Antibody Fv design against a bacterial YHS domain-containing protein

The target was a bacterial YHS domain-containing protein, and the sequence used may represent a single domain of it. The site consisted mostly of loops, with some strand residues, and offered basic side chains, an acidic loop, aromatic rings and exposed backbone.

Target sequence: MSKTTLTDGSPVTPDHREINPATGQQKGYVVLSAEERAKGFVRPVRRTYVHSKCGVATTMGQAIAETYARQPDFYSGTFCVGCRPHFPVGEDGEFVWDDGSKVGT

Starting Fv: VH: EVQLVQSGAEVKKPGESLKISCKGSGYDFTDYDIGWVRQMPGKGLEWMGIIYFYEGYIRYSPSFQGQVTISADKSISTAYLQWSSLKASDTAMYYCARKNTRSRRSYSLAYWGQGTLVTVSS VL: QSVLTQPPSVSGAPGQRVTISCTGSSSDGFERWYTHWYQQLPGTAPKLLIYGNRRRPSGVPDRFSGSKSGTSASLAITGLQSEDEADYYCQSYPDNTDVVVFGGGTKLTVL

Backbone model:
């Protein structure tokens, strides 16, 4: 069993990173499988983050939120609905949670 | 200790096939993706592609798509780079390298094999 | 394919500071990518020197530092030593292509 899936549980496809030009989002987003997420979380499950540079909040899907909670460094970037491309996450990233902590830490 | 040990140097003729190996040890082999990098004599580093173990697929650089095959045998913790028909222009040093972290988007390569020199001469 | 431009060579005297630039394209979104740096000593495999724009792996001295602003990343080496004579490569990963890109490399000569 693969340890990752797309958000709907289907297998990851090679084209998942293709950008929809109308939205700026990827065709598909990779998450840890439901089995991997069921092993528990090391962070709170949080769905809303803010892009520090533009101030716009973005809400992610549950599977992505659980993936951050299970493995905080899983992603290197995330989408900003205000700016429309992806930007870095992590200690040097551009996104924060509601409590001001860095997304991806 | 994380180590990547590559197979020994190869001297080949054009048209011959070749499969070189990269064995990982000191970590859970399938937890970290393995990339391949070419360095032609006196030249810089060129990314060839990567095997994504969690996703179960291989991404090739456009320059190398259809030119080589990347594969792995997880039961022996070994990645492979393979040519079906070598050309003189394939003469180069070939490195395998492991990602620094399990992060999907972090493509820093922290652990490198010693390299496999492939010489293809007519 | 995206291109990362480095000067072909730089030089400095022992004890001095040198910088090596790595320039990407704003149209490729370079400012949004992490940039990594590698040192390749003569006859050896590359070694990860800086990752995530500015982070040092364990064992890399703090006289090596990285920074990134706009379309330019920079590796700085202070207190230059003869053993720093090597080739240096920047590397990034353009989000939209899923392709790892290396710079052309910079030969550092210690005078």
């Amino acid at each position: 069993m693969s340890k990752t899936t797309l958000t709907d549980g289907s297998p990851v496809t090679p084209d998942h990173r293709e950008i929809n030009p109308a939205t700026g989002q990827q065709k598909g987003y990779v998450v840890l499988s439901a089995e991997e997420r069921a092993k528990g979380f090391v962070r709170p499950v949080r769905r809303t983050y803010v892009h520090s540079k533009c101030g716009v909040a973005t809400t992610m899907g549950q599977a992505i939120a659980e993936t951050y909670a299970r493995q905080p460094d899983f992603y290197s970037g995330t989408f900003c609905v205000g700016c429309r491309p992806h930007f870095p996450v992590g200690e040097d990233g551009e996104f924060v949670w509601d409590d001001g902590s860095k997304v991806g830490t | 200790e994380v180590q990547l040990v590559q197979s020994g140097a190869e001297v080949k003729k054009p048209g011959e096939s070749l499969k070189i190996s990269c064995k990982g040890s000191g970590y859970d082999f399938t937890d970290y993706d393995i990339g391949w990098v070419r360095q032609m004599p006196g030249k810089g580093l060129e990314w060839m592609g990567i095997i994504y173990f969690y996703e179960g697929y291989i991404r090739y650089s456009p320059s190398f798509q259809g030119q080589v095959t990347i594969s792995a045998d997880k039961s022996i913790s070994t990645a492979y780079l393979q040519w079906s028909s070598l050309k003189a222009s394939d003469t180069a040093m070939y490195y395998c390298a492991r990602k620094n972290t399990r992060s999907r988007r972090s493509y820093s390569l922290a652990y490198w094999g010693q390299g496999t020199l492939v010489t293809v001469s007519s | 394919q995206s291109v990362l431009t480095q000067p072909p060579s730089v030089s400095g005297a022992p004890g001095q500071r040198v910088t090596i630039s790595c320039t990407g394209s704003s149209s490729d979104g370079f400012e949004r990518w992490y940039t990594h740096w590698y040192q390749q000593l003569p006859g050896t495999a590359p070694k990860l020197l800086i990752y995530g724009n500015r982070r040092r792996p364990s064992g890399v001295p703090d006289r090596f530092s990285g920074s990134k602003s706009g379309t330019s990343a920079s590796l700085a080496i202070t207190g230059l030593q003869s053993e720093d004579e090597a080739d240096y490569y920047c590397q990034s990963y353009p989000d939209n292509t899923d392709v790892v890109v290396f710079g052309g490399g910079t030969k550092l000569t210690v005078l």

Binder residues carry the prefix H: for the heavy chain or L: for the light chain, and unprefixed residues belong to the target. Numbering is sequential along each chain. All structures and effects described here were predicted by a structural model and, though plausible, have not been verified by experiment.

In the starting design, CDR-H1 and CDR-H2 lay along the target's N-terminal stretch from Lys3 to His16, and CDR-H3 reached Asp73 to Ser76. CDR-L1 covered Pro85 to Val89, CDR-L2 paired with Glu91 and Asp92, and CDR-L3 held Arg17. Each candidate was made from, and compared with, the current lead, meaning the best design up to that point.

Candidate 1, H:Arg105Ser + L:Arg32Ser + L:Asp95Tyr, was predicted to weaken binding. H:Arg105 had hydrogen-bonded to Gln26 and Ser76, while L:Arg32 had rested against Pro85 and Phe87. Serine probably lacked the reach to replace these arginines, but the complex could not be modelled reliably, so the cause remained uncertain.

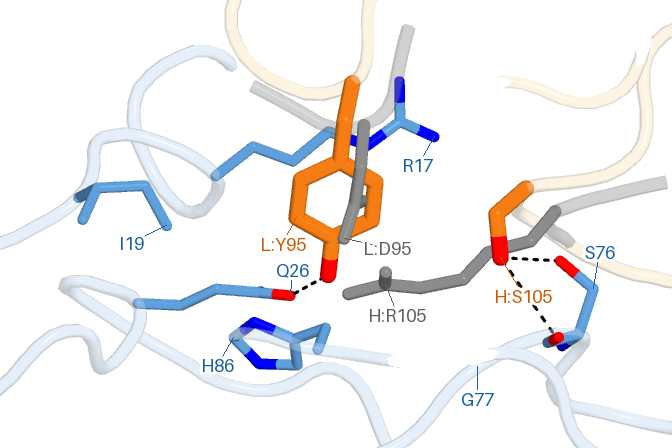
H:Arg105Ser and L:Asp95Tyr, with old side chains in gray, new ones in orange, and target residues including Arg17, Gln26, Ser76 and His86 in blue. In every panel, a dashed line is a polar contact in that particular model; the text goes by what most predictions agree on, which may be fewer bonds.

Candidate 2, H:Arg105Gln, was predicted to strengthen binding and became the current lead. The arginine in CDR-H3 had sat near the similarly charged Arg17. Glutamine instead lay against Asp73, Tyr75 and Ser76 and hydrogen-bonded to the backbone of Tyr75 and Gly104. A neutral amide, able to both donate and accept hydrogen bonds, apparently suited this exposed backbone.

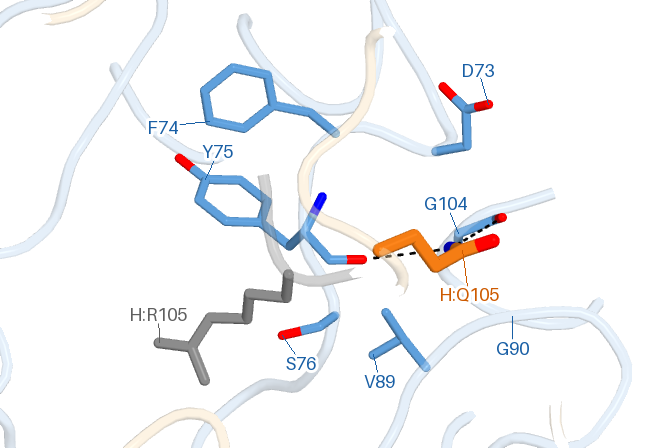
H:Arg105Gln near target Asp73, Tyr75, Ser76 and Gly104, with the old binder laid onto the new pose.

Candidate 3 combined H:Glu55Asn + H:Arg102Glu + H:Arg104Phe + L:Asp95Gly and was predicted to weaken binding greatly. In the lead, H:Glu55 touched Thr4 and Val12, H:Arg104 paired backbone to backbone with Phe74, and L:Asp95 formed a salt bridge with Arg17. Glycine could not keep that bridge, but no dependable structure emerged to show what else changed.

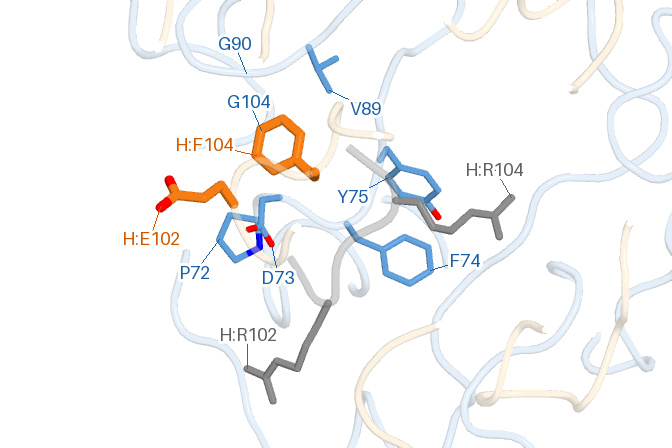
H:Arg104Phe and H:Arg102Glu with target Pro72, Asp73, Phe74 and Tyr75.

Candidate 4, H:Tyr54Asp + H:Lys99Leu + H:Arg102Phe + L:Asp95Tyr, was predicted to strengthen binding, and the whole set was carried forward. Where H:Tyr54 had simply leaned on Lys3 and Thr4, aspartate hydrogen-bonded to Ser2, Thr4 and the backbone of that segment. H:Arg102 had only grazed Gln71, whereas phenylalanine settled among Lys3, Thr4, Leu32 and Phe74, a partly nonpolar patch suited to a ring. L:Tyr95 exchanged the Arg17 salt bridge for a hydrogen bond to Gln26 and contact with His86. Neither residue at H:99 engaged the target steadily. No single substitution could be credited.

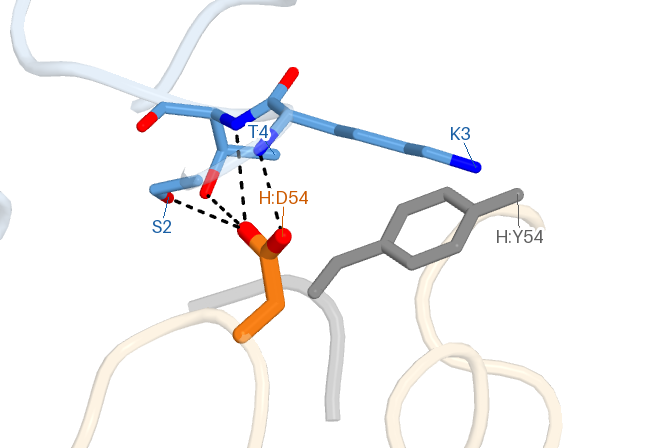
H:Tyr54Asp beside target Ser2, Lys3 and Thr4.

For candidate 5, H:Ala110Gly, the prediction was weaker binding. Neither residue made lasting contact with the target, yet H:Phe102 lost its backbone hydrogen bond to Qln71 and the bonding around Asp73 was rearranged. Glycine may have loosened the base of CDR-H3.

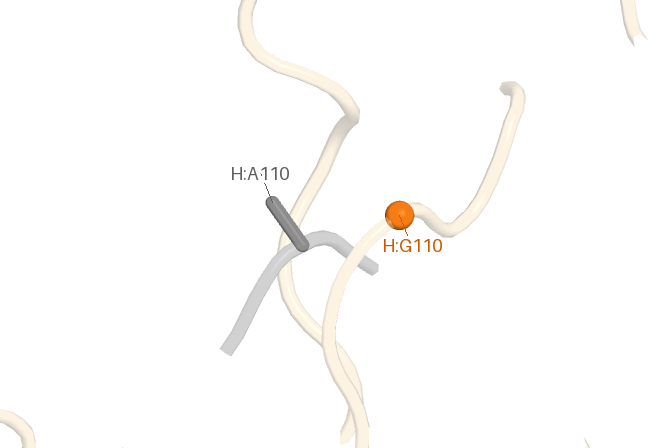
H:Ala110Gly, with no target residue close enough to draw.

Candidate 6, H:Ser103Lys + L:Arg54Asn + L:Tyr95Ser, was predicted to weaken binding sharply. The replaced residues had supplied, respectively, a hydrogen bond to Asp73, salt bridges to Glu91 and Asp92, and contact with Gln26 and His86. The variant could not be placed with confidence, perhaps because separate parts of the interface were disturbed together.

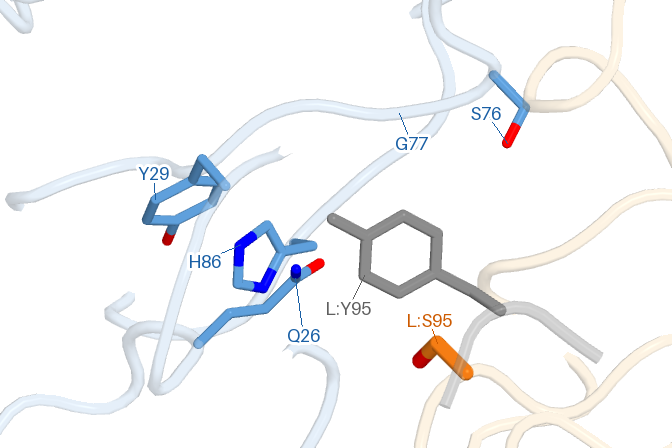
L:Tyr95Ser with target Gln26, Tyr29 and His86.

Candidate 7 carried H:Gln105Ser alone, and much weaker binding was predicted. Glutamine had lain against Asp73 and reached the backbone of Tyr75 and Gly104, while serine held no steady contact. H:Phe102 also came away from Lys3 and Thr4. Polarity alone seemed insufficient here without the length to reach the target.

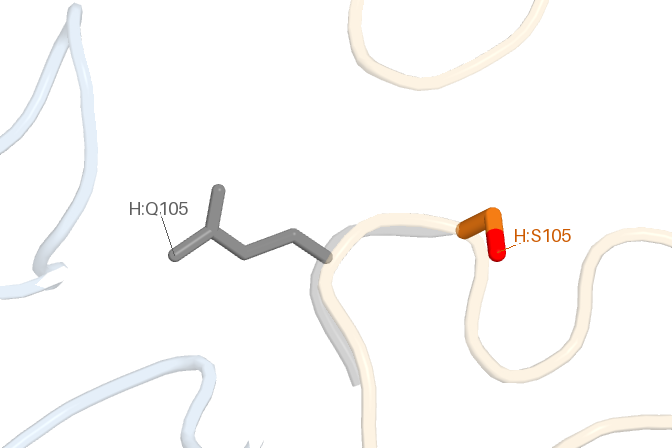
H:Gln105Ser, with the old binder laid onto the new pose and no target residue close enough to draw.

Candidate 8, L:Tyr95Arg, was predicted to weaken binding. Arginine kept the hydrogen bond to Gln26 and the contact with His86, and it added a bond to the Gly77 backbone. It also brought a positive charge close to Arg17, and that repulsion plausibly outweighed the gain.

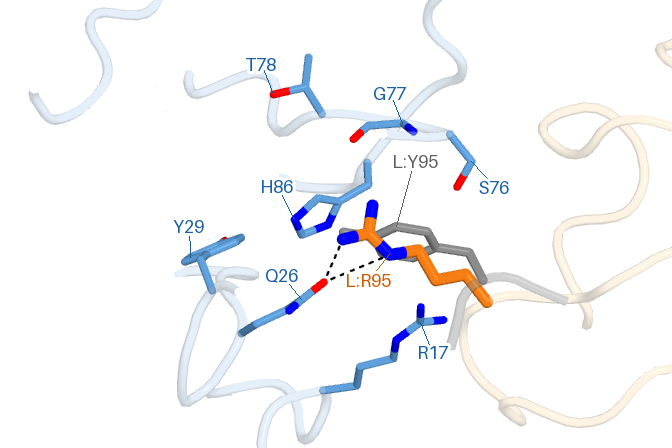
L:Tyr95Arg among target Arg17, Gln26, Gly77 and His86.

Candidate 9, the reversion H:Gln105Arg, was predicted to weaken binding. Arginine hydrogen-bonded widely, adding the backbone of Pro72, Asp73 and Val89 to glutamine's partners. Meanwhile H:Phe102 lost contact with Gln71 and Phe74, and H:Asp54 lost a hydrogen bond to Ser2. The local contacts did not explain the result, although fitting the longer side chain may have carried a cost elsewhere.

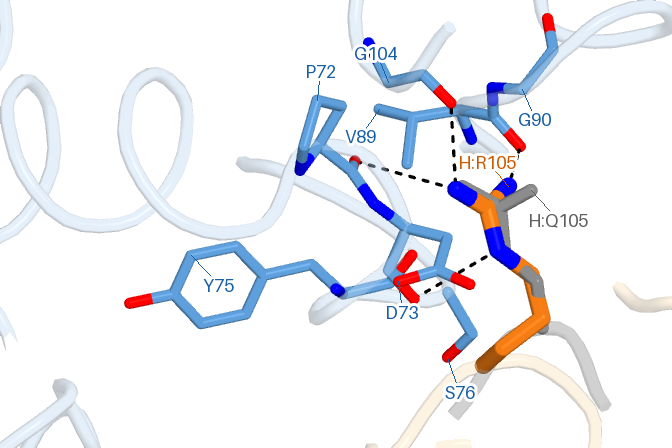
H:Gln105Arg with target Pro72, Asp73, Tyr75, Val89 and Gly104.

In candidate 10, H:Gln105Arg + H:Leu109Phe + L:Arg54Tyr was predicted to weaken binding severely. No trustworthy pose was obtained. The H:105 substitution had already been unfavorable alone, and tyrosine could not reproduce the salt bridges from L:Arg54 to Glu91 and Asp92. H:Leu109 had no stable target contact, so its share was unclear.

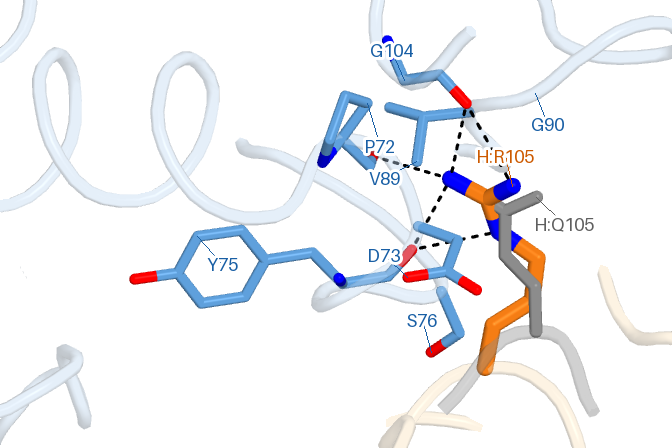
H:Gln105Arg near target Asp73, Tyr75, Ser76 and Gly90.

Candidate 11, H:Asp31Tyr + H:Asp54Gln + H:Arg104Trp + L:Asp98Trp, was predicted to weaken binding greatly. The salt bridges from H:Asp31 to Lys3 and from L:Asp98 to Arg17 disappeared, although L:Trp98 still touched Arg17. H:Gln54 only brushed Thr4, and H:Trp104 lost the backbone pairing with Asp73 and Phe74. The binder shifted on the target, consistent with the loss of several polar anchors.

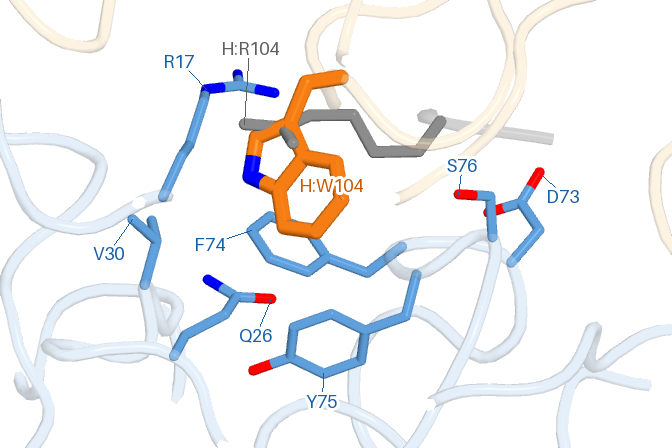
H:Arg104Trp with target Gln26, Asp73, Phe74, Tyr75 and Ser76.

The single substitution of candidate 12, L:Arg32Trp, was predicted to weaken binding by a wide margin. This CDR-L1 arginine had hydrogen-bonded to the His86 backbone and lain along Phe87 and Pro88. The model found no convincing arrangement with tryptophan, suggesting that a bulky, rigid ring could not stand in for a flexible, charged chain.

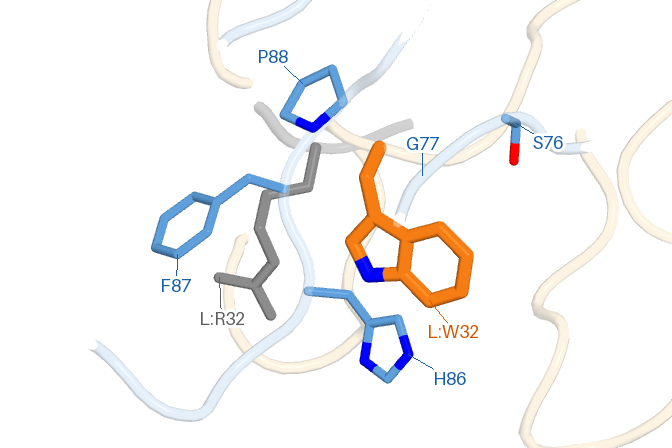
L:Arg32Trp beside target His86, Phe87 and Pro88.

For candidate 13, H:Asp54Glu + H:Phe102Lys + L:Arg32Ser + L:Arg54Tyr, far weaker binding was predicted. The set lengthened the aspartate bonded to Ser2 and Thr4, put a charge in place of the ring beside Leu32 and Phe74, and removed the arginines facing Phe87 and the acidic loop. Any of these could have contributed, and the pose was too uncertain to distinguish them.

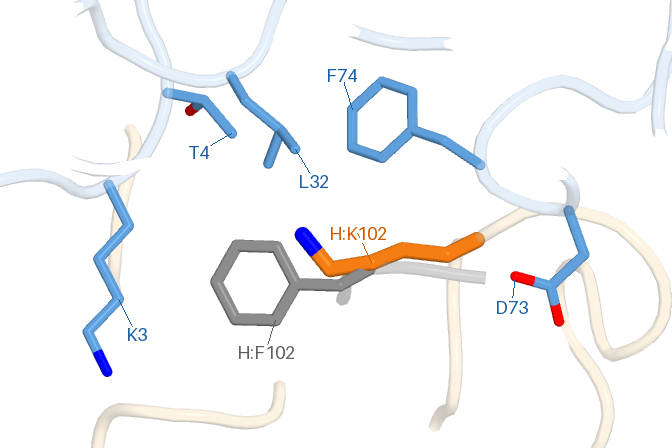
H:Phe102Lys with target Lys3, Thr4, Leu32 and Phe74.

Candidate 14, H:Ser106Tyr + L:Asp28Asn + L:Arg55Lys, was predicted to strengthen binding greatly and became the current lead. H:Tyr106 just reached Glu91, position L:28 remained without steady contact, and L:Lys55 kept the arginine's salt bridge to Glu91. Elsewhere, H:Gln105 gained backbone pairing with Asp73 and contact with Val89 while losing its bond to Tyr75, and L:Trp33 met Gly77. These modest changes did not account for the size of the gain, which may have arisen indirectly through loop shape.

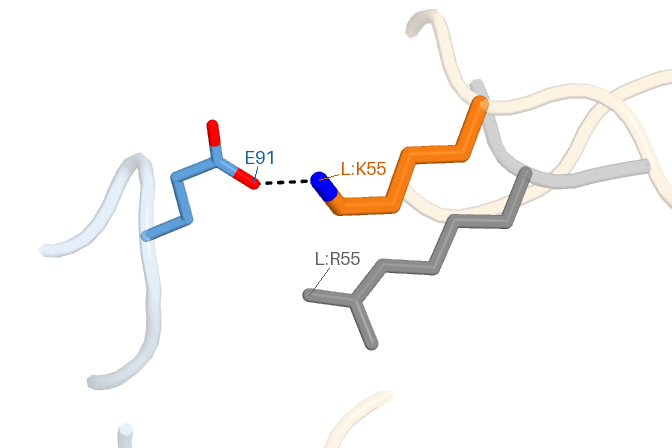
L:Arg55Lys beside target Glu91.

Candidate 15 introduced H:Phe102Ala + H:Ser103Pro + L:Arg32Lys + L:Tyr95Val, which was predicted to weaken binding sharply. Alanine gave up the contacts with Lys3, Thr4 and Leu32, proline touched Asp73 without serine's hydrogen bond, and valine lost Gln26 and His86. L:Lys32 still lay against Phe87. Removing the aromatic rings was a likely contributor, though it was not tested separately.

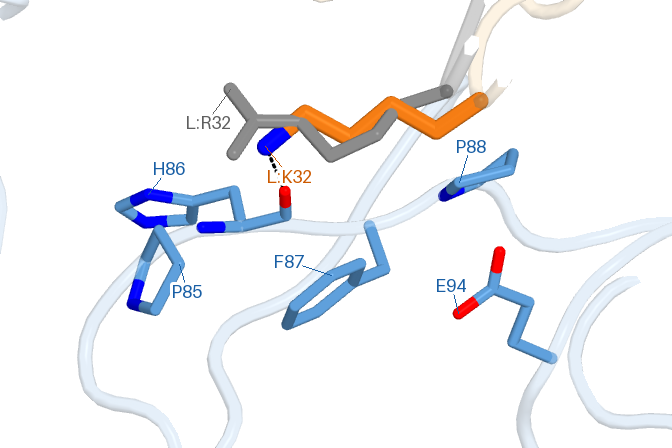
L:Arg32Lys with target His86, Phe87, Pro88 and Glu94.

With candidate 16, L:Pro94Val, binding was predicted to strengthen, and the substitution was kept. Neither residue at this CDR-L3 position held on to the target. However, H:Tyr57 gained contact with Val12 and His16, L:Arg32 formed a salt bridge with Glu94, and H:Arg104 no longer sat near Arg17. Replacing the constrained proline may have let the Fv settle more favorably.

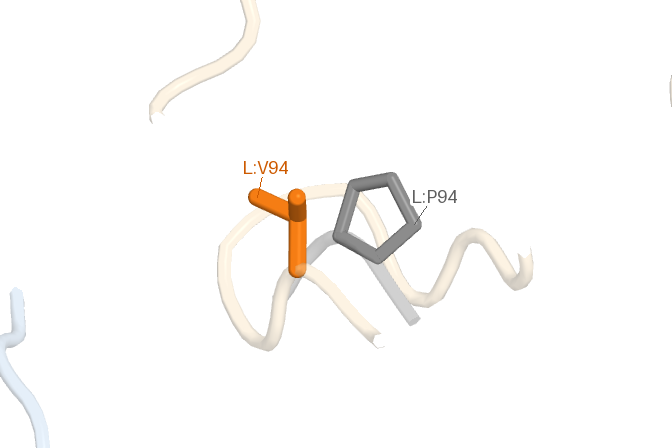
L:Pro94Val, with no target residue close enough to draw.

Candidate 17, H:Asp54Asn + H:Arg59Trp + L:Tyr93Gly, was predicted to weaken binding greatly. Asparagine kept hydrogen bonds to Ser2 and Lys3 but lost those to Thr4. Glycine removed L:Tyr93's hydrogen bond to Arg17 and its contact with Ser76. H:Arg59 had only skimmed Pro14 and Arg17, and tryptophan made no steady contact, so the clearest losses lay at the other positions.

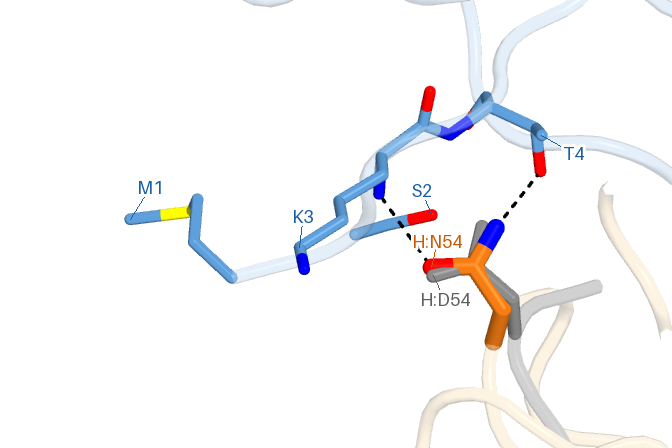
H:Asp54Asn beside target Met1, Ser2, Lys3 and Thr4.

Candidate 18, H:Gln105Tyr, was predicted to weaken binding severely. Glutamine had fitted among Asp73, Val89 and Gly90 and bonded to the Gly104 backbone. Tyrosine instead lay against Arg17, with a backbone hydrogen bond to Ser76, and H:Ser103 lost its bond to Asp73. The ring probably could not occupy the space that glutamine used.

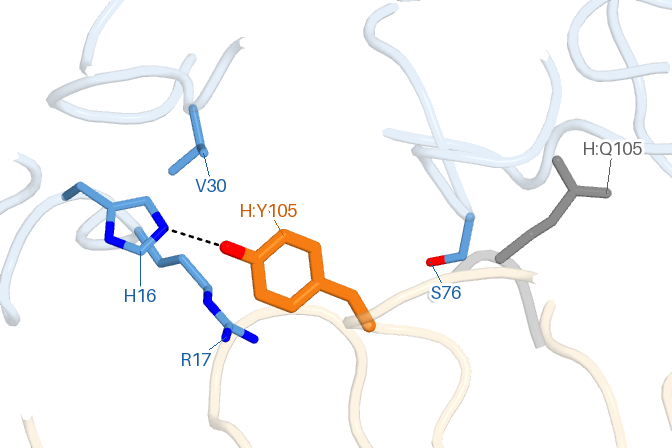
H:Gln105Tyr near target His16, Arg17, Val30 and Ser76, with the old binder laid onto the new pose.

The best design overall was candidate 16, which had a confidently modelled interface and was predicted to bind far more strongly than the start. It carried H:Tyr54Asp + H:Lys99Leu + H:Arg102Phe + H:Arg105Gln + H:Ser106Tyr + L:Asp28Asn + L:Arg55Lys + L:Pro94Val + L:Asp95Tyr.

Final Fv: VH: EVQLVQSGAEVKKPGESLKISCKGSGYDFTDYDIGWVRQMPGKGLEWMGIIYFDEGYIRYSPSFQGQVTISADKSISTAYLQWSSLKASDTAMYYCARLNTFSRQYYSLAYWGQGTLVTVSS VL: QSVLTQPPSVSGAPGQRVTISCTGSSSNGFERWYTHWYQQLPGTAPKLLIYGNRKRPSGVPDRFSGSKSGTSASLAITGLQSEDEADYYCQSYVYNTDVVVFGGGTKLTVL

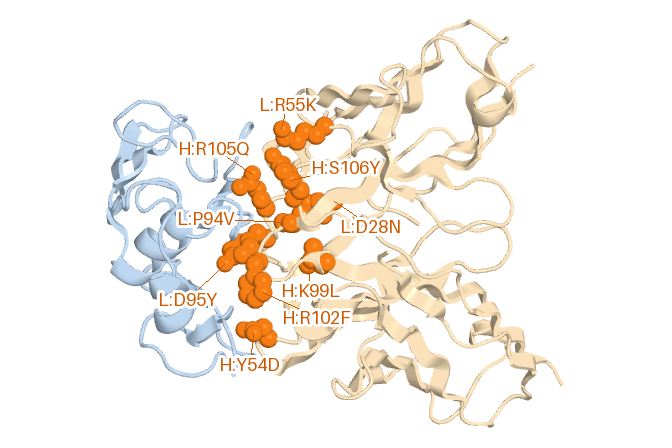
The whole final complex, with the target in pale blue, the binder in pale orange, and side chains that differ from the start as orange spheres.

On the heavy chain, the predictions most clearly favored glutamine at H:105, a medium-length neutral side chain that bonded to target backbone. Serine, arginine and tyrosine each did worse there as single substitutions. With less certainty, because the evidence came from combinations, they favored aspartate at H:54 for the Ser2 to Thr4 segment, an acid at H:31 for Lys3, and an aromatic ring at H:102 against Leu32 and Phe74. The same held for H:Ser103 and H:Arg104, which hydrogen-bonded to Asp73.

On the light chain, they favored a long, positive side chain at L:32 beside Phe87 and Glu94, and basic residues at L:54 and L:55 facing the acidic loop. Around Arg17, Gln26 and His86, the preferred arrangement was tyrosine at L:93 and L:95 with aspartate at L:98. Positions with little direct contact also mattered: valine was favored over proline at L:94, alanine over glycine at H:110, and H:Tyr106, L:Asn28 and L:Lys55 as a set. The predictions argued against placing positive charge at L:95 next to Arg17, putting a bulky ring at H:105 or L:32, or removing several salt bridges and hydrogen bonds at once.